User: The target is a bacterial pleckstrin homology domain-containing protein from Candidatus Doudnabacteria, and the binder is a small helical protein.
Target sequence: MNIDNEHWEQLKENLNGKFEIIEDTTEDLMMDTGEGEIKSGEQNVLIVKTPMGEIKVVREVKPKVLDKKTIFSHRQGQSAQTEYKFSATEKTYKLRLYKQDDMGEWQELNEESLKGMI
Starting binder: QEEEEEEEEEEEEDEELIRRWYRAIEQGLMSKAELKEIADVAAERMKRMEGMSERVKRRWLALALLAIIVMSQQ

Structure prediction before any mutation:
Amino acid sequence: MNIDNEHWEQLKENLNGKFEIIEDTTEDLMMDTGEGEIKSGEQNVLIVKTPMGEIKVVREVKPKVLDKKTIFSHRQGQSAQTEYKFSATEKTYKLRLYKQDDMGEWQELNEESLKGMI
Amino acid sequence: QEEEEEEEEEEEEDEELIRRWYRAIEQGLMSKAELKEIADVAAERMKRMEGMSERVKRRWLALALLAIIVMSQQ
Repeated sequence: MNIDNEHWEQLKENLNGKFEIIEDTTEDLMMDTGEGEIKSGEQNVLIVKTPMGEIKVVREVKPKVLDKKTIFSHRQGQSAQTEYKFSATEKTYKLRLYKQDDMGEWQELNEESLKGMI
Repeated sequence: QEEEEEEEEEEEEDEELIRRWYRAIEQGLMSKAELKEIADVAAERMKRMEGMSERVKRRWLALALLAIIVMSQQ
């Protein structure tokens, strides 16, 4: 699904024309490397008020992984390590939707869940 | 009793319309303008919730969201 910045802004405009966006934030995505956390991307988060309650709309933005390589050492006693190479310019996007249940927990609305609602 | 039967008939009509529109969207048969109209109708229908079951409201919500998402991809 192509949800670049232009389509994301269009989505926000279309949602705001029908419902009320009550929160519009950007958060870092973090990845645990075993040596600490590093930023793995970001996500844009909307909370949308509807007659059926609140919907969370999330766009995850991550740099495209170009390469994964194992670095070998010819020195005795050193183990192989893994490095990732990320694109400086290319991104991958993922759109996620959530609805708040009766317990106040966010439940993801994937394709199968949407079909079950219909 | 007459009032109760009318409400059931209206909900069945809503569900049939929602299913038809969902299929049309899924098959890629809708223009941007048609998707906007579906989203407008669905959102408006949800605001007029008196007498509408939670099941039908959820279906209108799902249709509205789908229409908005697909419309935004065009």
The structures and the outcomes of all mutations here are computational: they are computed from models and interface scores, not measured by experiment. The first step makes three mutations in the binder's helix 3: E54→L, R59→M and I68→G. How does it fare?

Expert: It is strongly disfavored by the calculation, and the starting design remains the running best. The model finds no reliable placement for the variant, so there are no new contacts to compare. In the starting design, binder I68 sits against target N14, L15, K18 and F19, while binder R59 packs on target M117 and I118 and hydrogen-bonds to their backbone. E54 only grazes target M52. Glycine has no side chain to fill the space isoleucine occupied, which may contribute, but the three mutations can't be separated.

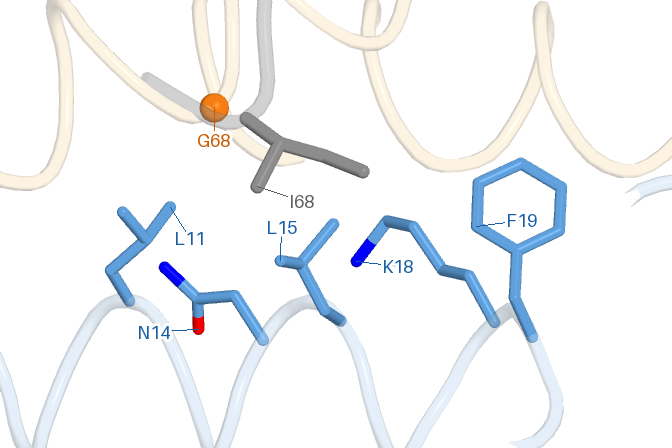
I68→G on the binder, with target residues L11, N14, L15, K18 and F19; the old side chain is gray, the new one orange and the target blue. In every panel, a dashed line is a polar contact in that particular model; the description keeps to bonds found in a majority of the models.

User: The next step goes back to the starting design and makes D40→W and K47→D in helix 2, with I69→M in helix 3. What happens?

Expert: This step is also expected to hurt badly, so nothing is carried forward. Binder D40 forms a salt bridge with target K18, and W40 has no lasting contact with the target at all. K47 had only a marginal touch on target K18 and P51, which D47 loses. I69 moves from target M1 and L95 to L97, N110, E111 and L114, and contacts elsewhere disappear too. Tryptophan carries no charge to pair with K18, a likely part of the cost, though not one this step isolates.

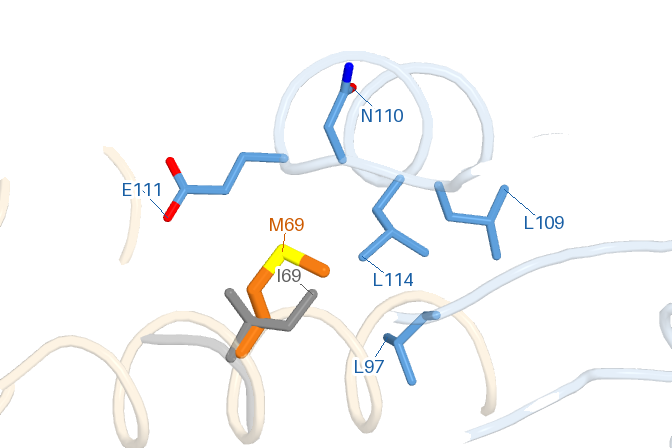
I69→M, with the old binder laid onto the new pose and target residues L97, L109, N110, E111 and L114 drawn.

User: Now M46→L in helix 2 and Q73→S near the end of helix 3, again on the starting design. What does the calculation say?

Expert: It favors this one, and the variant becomes the running best, carrying L46 and S73. At position 46 the contacts hold steady: leucine, like methionine, packs on target F19, P51 and M52. At 73 they thin out. Q73 packed on target M1 and hydrogen-bonded to the backbone of N2, whereas S73 merely brushes M1, I3 and H7. The contacts listed therefore don't explain the gain, and the credit can't be divided.

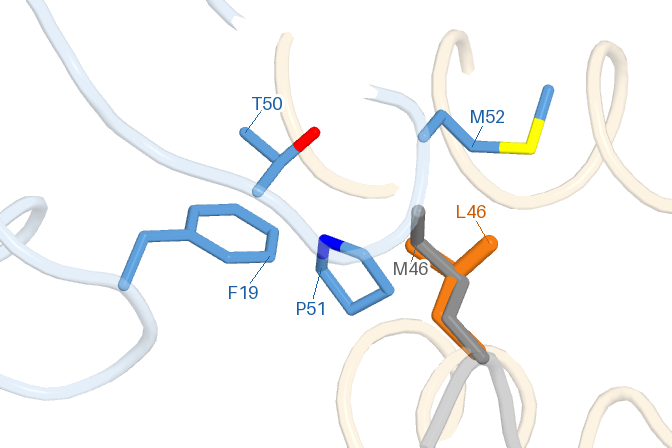
M46→L on the binder, beside target residues F19, T50, P51 and M52.

User: On that running best, take A39→V in helix 2 and I69→F in helix 3. How does the pair do?

Expert: Poorly: it is strongly disfavored, and the running best stands. In the running best, binder I69 packs on target M1, L95 and L97; F69 keeps only L97. A39 had a faint touch on target K18, and V39 has none that lasts. Binder R59 also loses its hydrogen bond to the backbone of M117. Phenylalanine's flat ring is larger than isoleucine's side chain and may fit this spot less well, but A39→V could share the blame.

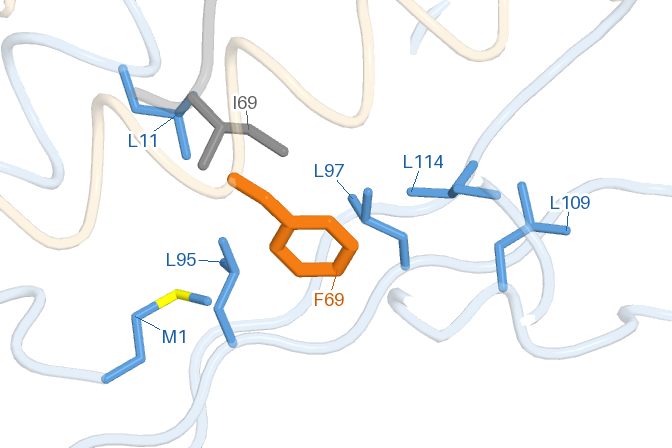
I69→F on the binder, with target residues M1, L11, L95, L97, L109 and L114.

User: What about L65→P and S72→I, both in helix 3?

Expert: That is predicted to be much worse, and the running best doesn't change. Again the model can't place the variant with any confidence. Before the change, binder S72 packs on target Q10 and L11 and hydrogen-bonds to N14, while L65 lies at the edge of contact with L15, F19 and I55. Proline tends to break helices, so L65→P is a plausible culprit, though S72→I is not cleared.

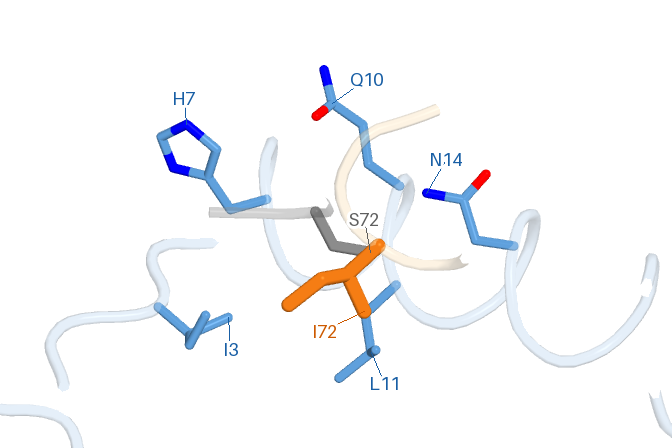
S72→I, with the variant laid onto the earlier design's pose near target residues I3, H7, Q10, L11 and N14.

User: Returning to position 69, the next step tries I69→W together with M71→N. How does that turn out?

Expert: It is expected to hurt, and by a large margin, so both are dropped. W69 still packs on target L95 and L97 but gives up M1. N71 keeps only a light touch on target Q10 and N14, where M71 packed on N14. Nearby, binder A64 loses F19 and I68 loses N14. The bulk of tryptophan may not suit this spot, but M71→N changes at the same time.

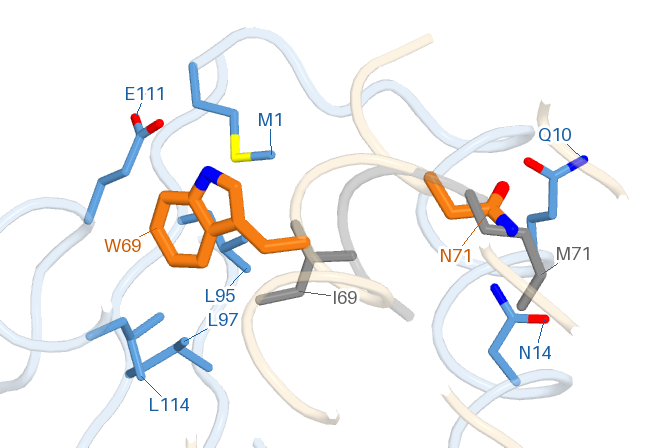
I69→W and M71→N on the binder, with target residues M1, Q10, N14, L95, L97, E111 and L114.

User: And L46→Y, I68→D and S72→M, all at once on the running best?

Expert: Strongly disfavored by the calculation, with no trustworthy pose; the running best is kept. All three positions make real contacts beforehand: L46 with target F19, P51 and M52; I68 with N14, L15, K18 and F19; and S72 with Q10, L11 and N14. Aspartate puts a negative charge where a greasy side chain packed against L15 and F19, a likely penalty. Which mutation does the most damage is unresolved.

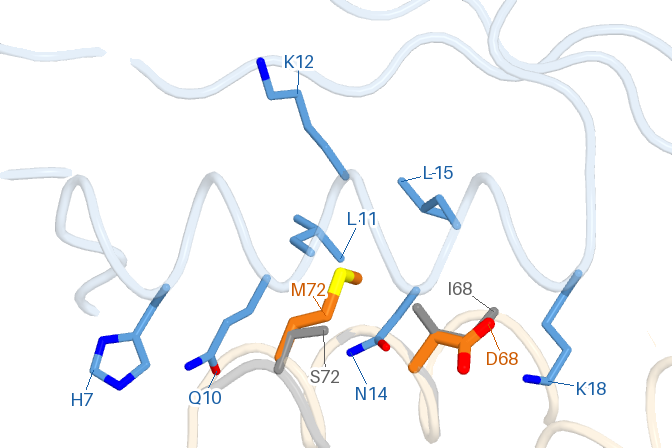
S72→M and I68→D, with the variant laid onto the earlier design's pose near target residues H7, Q10, L11, K12, N14, L15 and K18.

User: The next step makes R59→A and A62→G, both in helix 3. What is the effect?

Expert: Almost none, by prediction: the result is neutral, and the running best stays as it is. That is notable, because position 59 loses both its packing on target M117 and I118 and its hydrogen bonds to their backbone, keeping only a light touch. G62 also touches target L114 and M117 only lightly. Binder L61 picks up packing on M117, which may compensate in part.

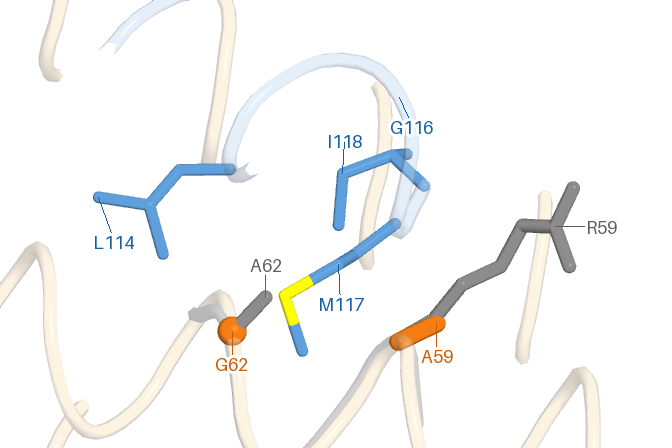
R59→A and A62→G on the binder, beside target residues L114, G116, M117 and I118.

User: Then try R59→M instead, paired with L65→Y.

Expert: This pairing is predicted to be far worse, and it is not kept. M59 packs on target I118 but loses M117 and the backbone hydrogen bonds. Y65 packs on target I55, a firmer contact than L65 had. Meanwhile, Y22, D40 and L61 on the binder lose contacts with K115, K18 and T50. Since R59→A gave up the same hydrogen bonds in a neutral step, their loss alone is a weak explanation; the larger tyrosine may disturb the fit.

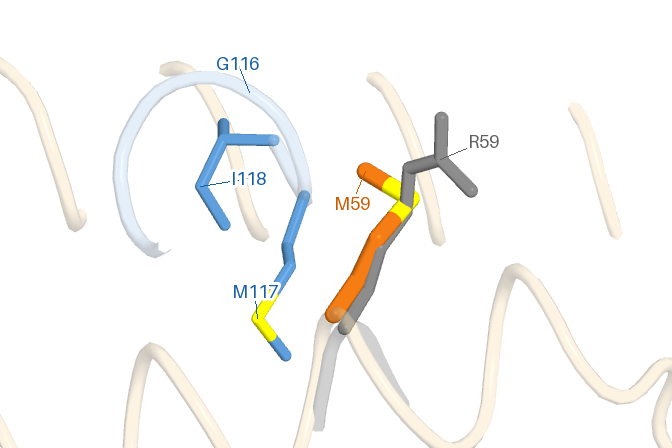
R59→M on the binder, with target residues G116, M117 and I118.

User: Next come L46→K in helix 2 and L61→S in helix 3, on the same running best.

Expert: The pair is expected to hurt badly, so both leucines stay. K46 keeps target F19 and gains a hydrogen bond to the backbone of K18, but loses P51 and M52. S61 swaps target T50 and K99 for F19 and P51 while holding M52. Binder R58 and A62 gain contacts too, and they don't rescue the step. Two polar side chains replace two greasy ones beside a largely nonpolar patch, which probably explains part of the loss.

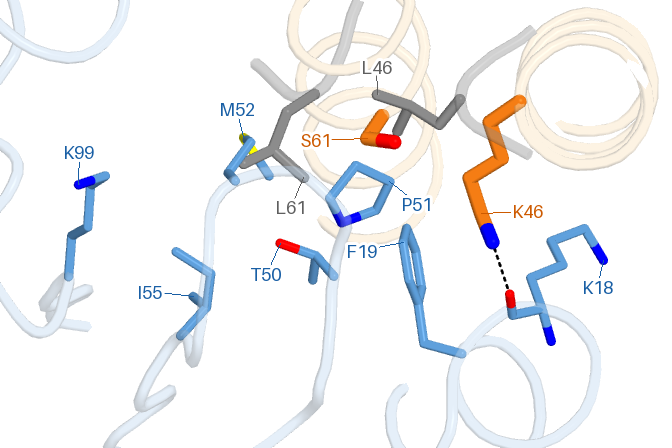
L61→S and L46→K on the binder, near target residues K18, F19, T50, P51, M52, I55 and K99.

User: What does I68→E do, made together with A39→G?

Expert: It is strongly disfavored, even though E68 forms a salt bridge with target K18, along with a hydrogen bond to N14. The running best is unchanged. E68 no longer packs on target L15 or F19, and binder A64 and S72 lose contacts nearby. G39 touches K18 as faintly as A39 did. The likely lesson is that one charge pair doesn't repay putting a charged group where isoleucine packed on nonpolar neighbors.

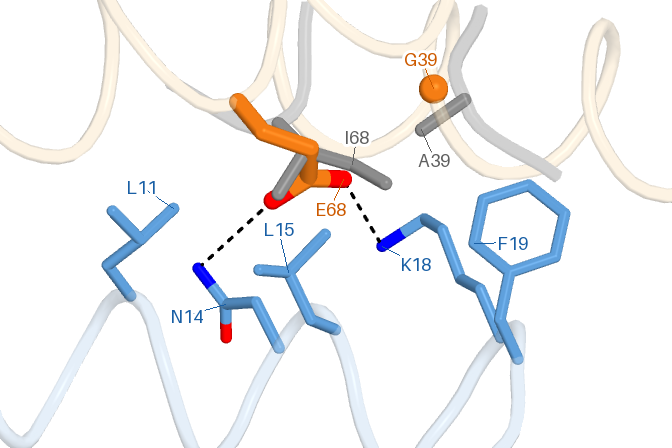
I68→E and A39→G on the binder, with target residues L11, N14, L15, K18 and F19.

User: Another swap at that position is I68→T, here joined by Y22→K in helix 1.

Expert: This one comes out level with the running best, which is retained. T68 still packs on target N14 and L15 but gives up K18 and F19. K22 keeps target I118, loses its packing on K115, and hydrogen-bonds to the backbone of both. Binder L63, L65 and L66 gain contacts, while R59 and D40 lose some. Threonine is smaller than isoleucine but uncharged, which may be why it is tolerated; gains elsewhere could also be covering for it.

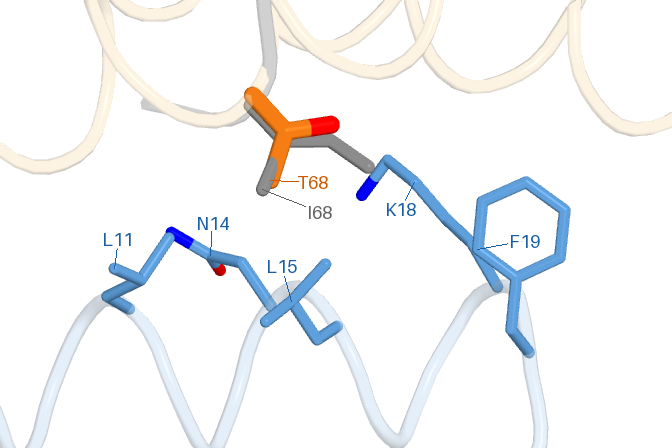
I68→T on the binder, beside target residues L11, N14, L15, K18 and F19.

User: How about two aromatics, K47→Y in helix 2 and S72→F in helix 3?

Expert: They are plainly disfavored, though less severely than many earlier steps, and neither is carried forward. Y47 actually gains contact, packing on target F19 and P51 and hydrogen-bonding to the backbone of K18. F72 packs on target Q10, L11 and N14 but loses serine's hydrogen bond to N14. Contacts made by L61 and A64 also vanish. Phenylalanine is much bulkier than serine and may crowd this spot, but the two mutations aren't tested apart.

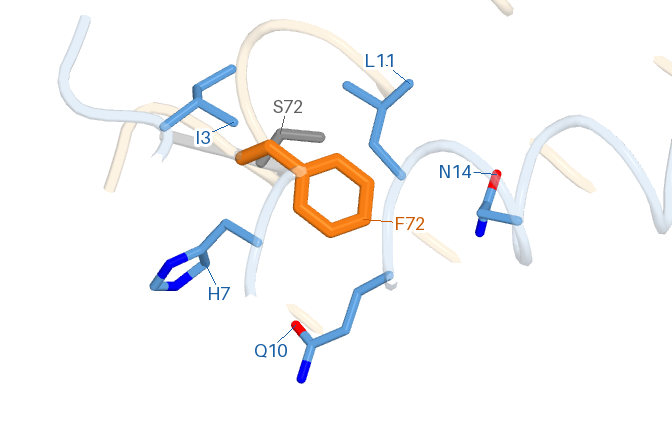
S72→F, with the old binder laid onto the new pose and target residues I3, H7, Q10, L11 and N14 drawn.

User: Now L35→W in helix 2 and S73→L in helix 3, still on the design with L46 and S73.

Expert: The calculation favors this step, so W35 and L73 join L46 in the new running best. L73 packs properly on target M1, I3 and H7, which S73 only skimmed. Neither L35 nor W35 has a lasting contact with the target. A greasy side chain suits M1 and I3, so S73→L offers the more visible reason, but W35 could help in ways the contacts don't show. Binder I69 and M71 lose a little packing.

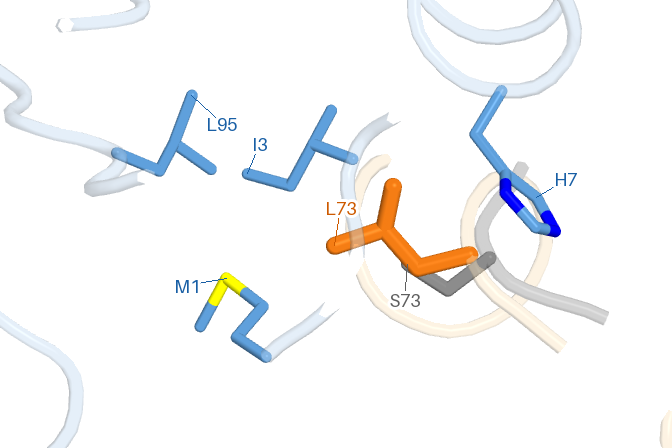
S73→L on the binder, with target residues M1, I3, H7 and L95.

User: From there, one step combines R58→Q, S72→A and L73→Y.

Expert: It is neutral in the calculation, and the running best holds. Y73 packs on target M1, N2, I3 and H7 and adds a hydrogen bond to the backbone of N2. A72 keeps target Q10 and L11 but loses the hydrogen bond to N14, although the backbone of binder I68 now makes one there. Q58 retains a slight touch on M52 and loses M117. The gains and losses may simply cancel.

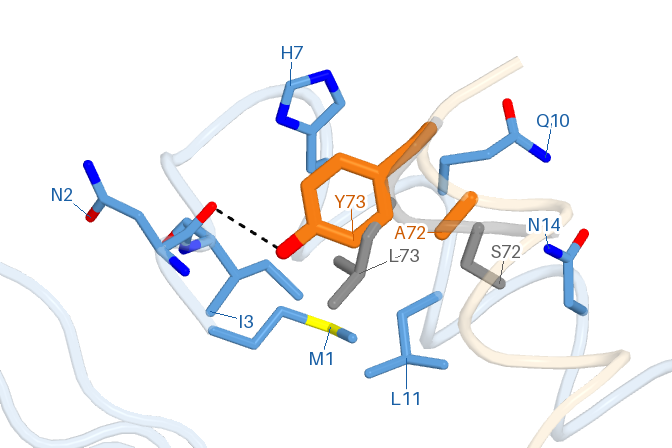
L73→Y and S72→A on the binder, near target residues M1, N2, I3, H7, Q10, L11 and N14.

User: What do E26→G in helix 1 and M71→D in helix 3 do?

Expert: Very little: the predicted result is on a par with the running best, which is left alone. In this running best, E26 has no steady contact with the target, and neither does G26. M71 and D71 both make only a light touch on target N14. With so little contact at either position, a small effect is unsurprising.

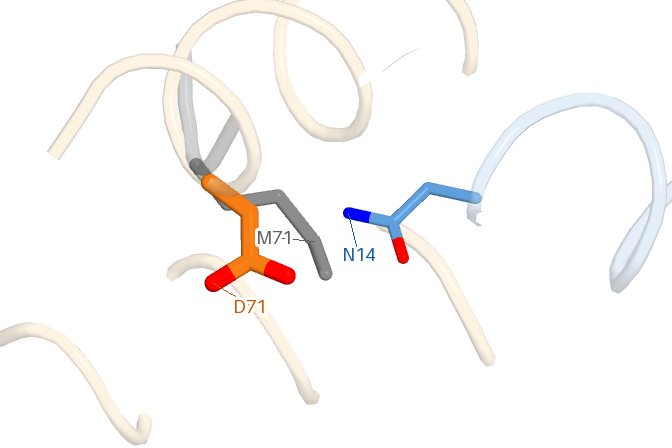
M71→D on the binder, beside target residue N14.

User: Another triple: E8→R and Y22→K in helix 1, with R59→A in helix 3.

Expert: This is expected to help, and R8, K22 and A59 are all carried forward. K22 packs on target I118, as Y22 did, and adds a hydrogen bond to its backbone. A59 keeps packing on I118 but loses arginine's hydrogen bond to the backbone there. Position 8 has no steady target contact before or after. Y22→K and R59→A each appeared earlier in a neutral step, so the gain can't be pinned on any one mutation, and the contacts explain it only partly.

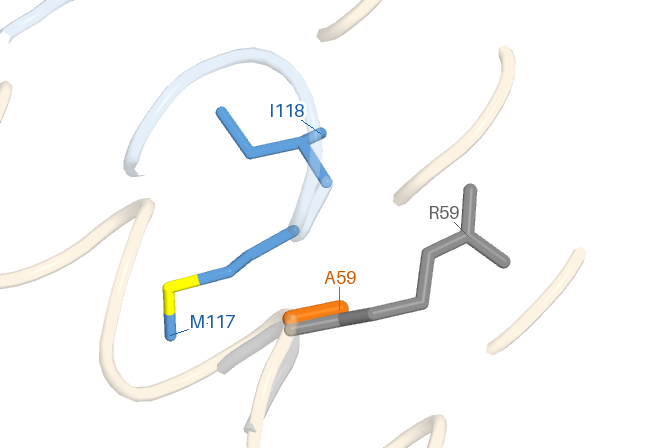
R59→A on the binder, with target residues M117 and I118.

User: On that new running best, consider K22→H and R58→L.

Expert: The prediction is no real change, so K22 and R58 remain. H22 still packs on target I118 but loses the hydrogen bond to its backbone. L58 packs on target M52 and M117, where R58 made only glancing contact. A nonpolar leucine suits those two methionines, and that may offset the loss at 22, though the step doesn't separate the effects.

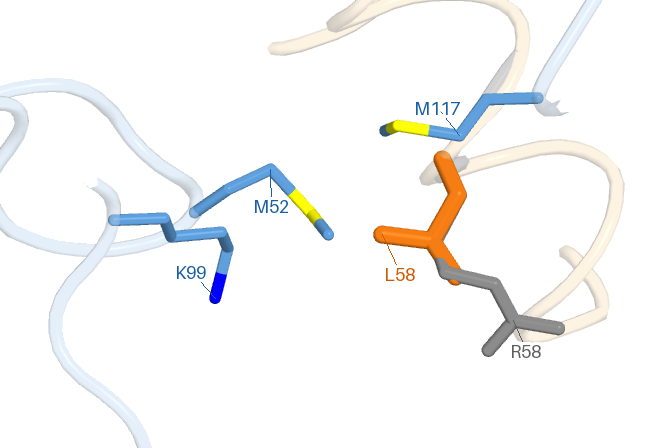
R58→L on the binder, with target residues M52, K99 and M117.

User: And A39→S, L61→K and L73→M together?

Expert: Strongly disfavored, and the running best is unchanged. K61 packs on target P51 and M52 and hydrogen-bonds to the backbone of P51, but loses K99. M73 keeps target M1 and I3 but not H7, and S39 touches K18 as weakly as alanine did. Binder L46, M49 and K57 lose contacts around F19 and M52. Putting a positive lysine near target K99 in place of a greasy leucine is a likely problem, though the other two changes came with it.

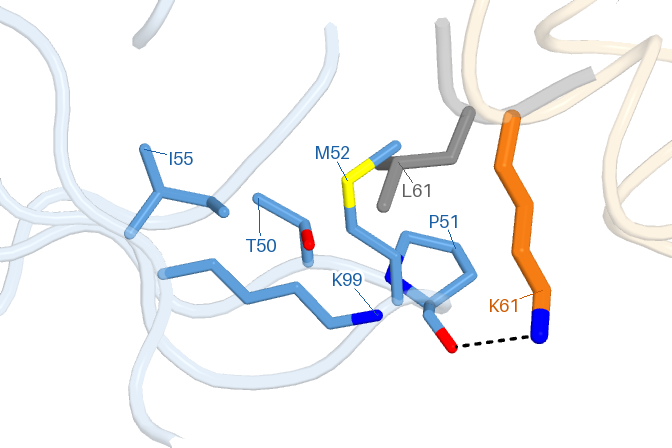
L61→K on the binder, near target residues T50, P51, M52, I55 and K99.

User: Which design stands at the end, and what does this target seem to want from a binder?

Expert: The best is the variant carrying E8→R, Y22→K, L35→W, M46→L, R59→A and Q73→L, predicted to be far better than the start.
Final binder: QEEEEEEREEEEEDEELIRRWKRAIEQGLMSKAEWKEIADVAAERLKRMEGMSERVKRAWLALALLAIIVMSLQ

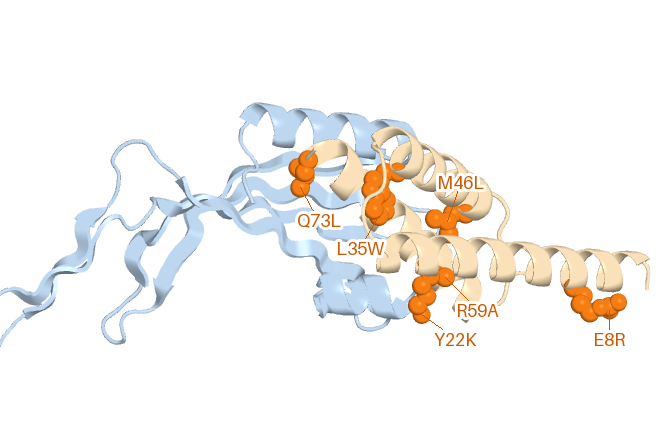
The whole final complex, with the target in pale blue, the binder in pale orange and the side chains that differ from the start as orange spheres.

The predictions favor a greasy core. On the binder, L46 and L61 cover target M52, with L46 also reaching F19 and P51; polar replacements at both appear only in steps that fare badly. I68 fills the space by target N14, L15, K18 and F19. Threonine is tolerated there in one pairing, while steps with glycine, aspartate or glutamate do much worse. I69, against target L95 and L97, is best left alone, since the steps bringing methionine, phenylalanine or tryptophan are all disfavored.

Position 72 seems to want a small side chain: serine, which hydrogen-bonds to target N14, or perhaps alanine. Steps with isoleucine, methionine or phenylalanine there are disfavored. At 73, leucine suits target M1, I3 and H7, and tyrosine looks acceptable.

The edge is more forgiving. Near target I118, tyrosine, lysine and histidine all appear at position 22 without a predicted penalty, and alanine can replace R59. D40 is worth keeping for its salt bridge with target K18, though the only step that removes it changes other residues too. Above all, the predictions advise against putting charge into the greasy core to win a single polar contact, and against proline within helix 3. Most of these mutations were tried in combination, so these remain leanings, not rules.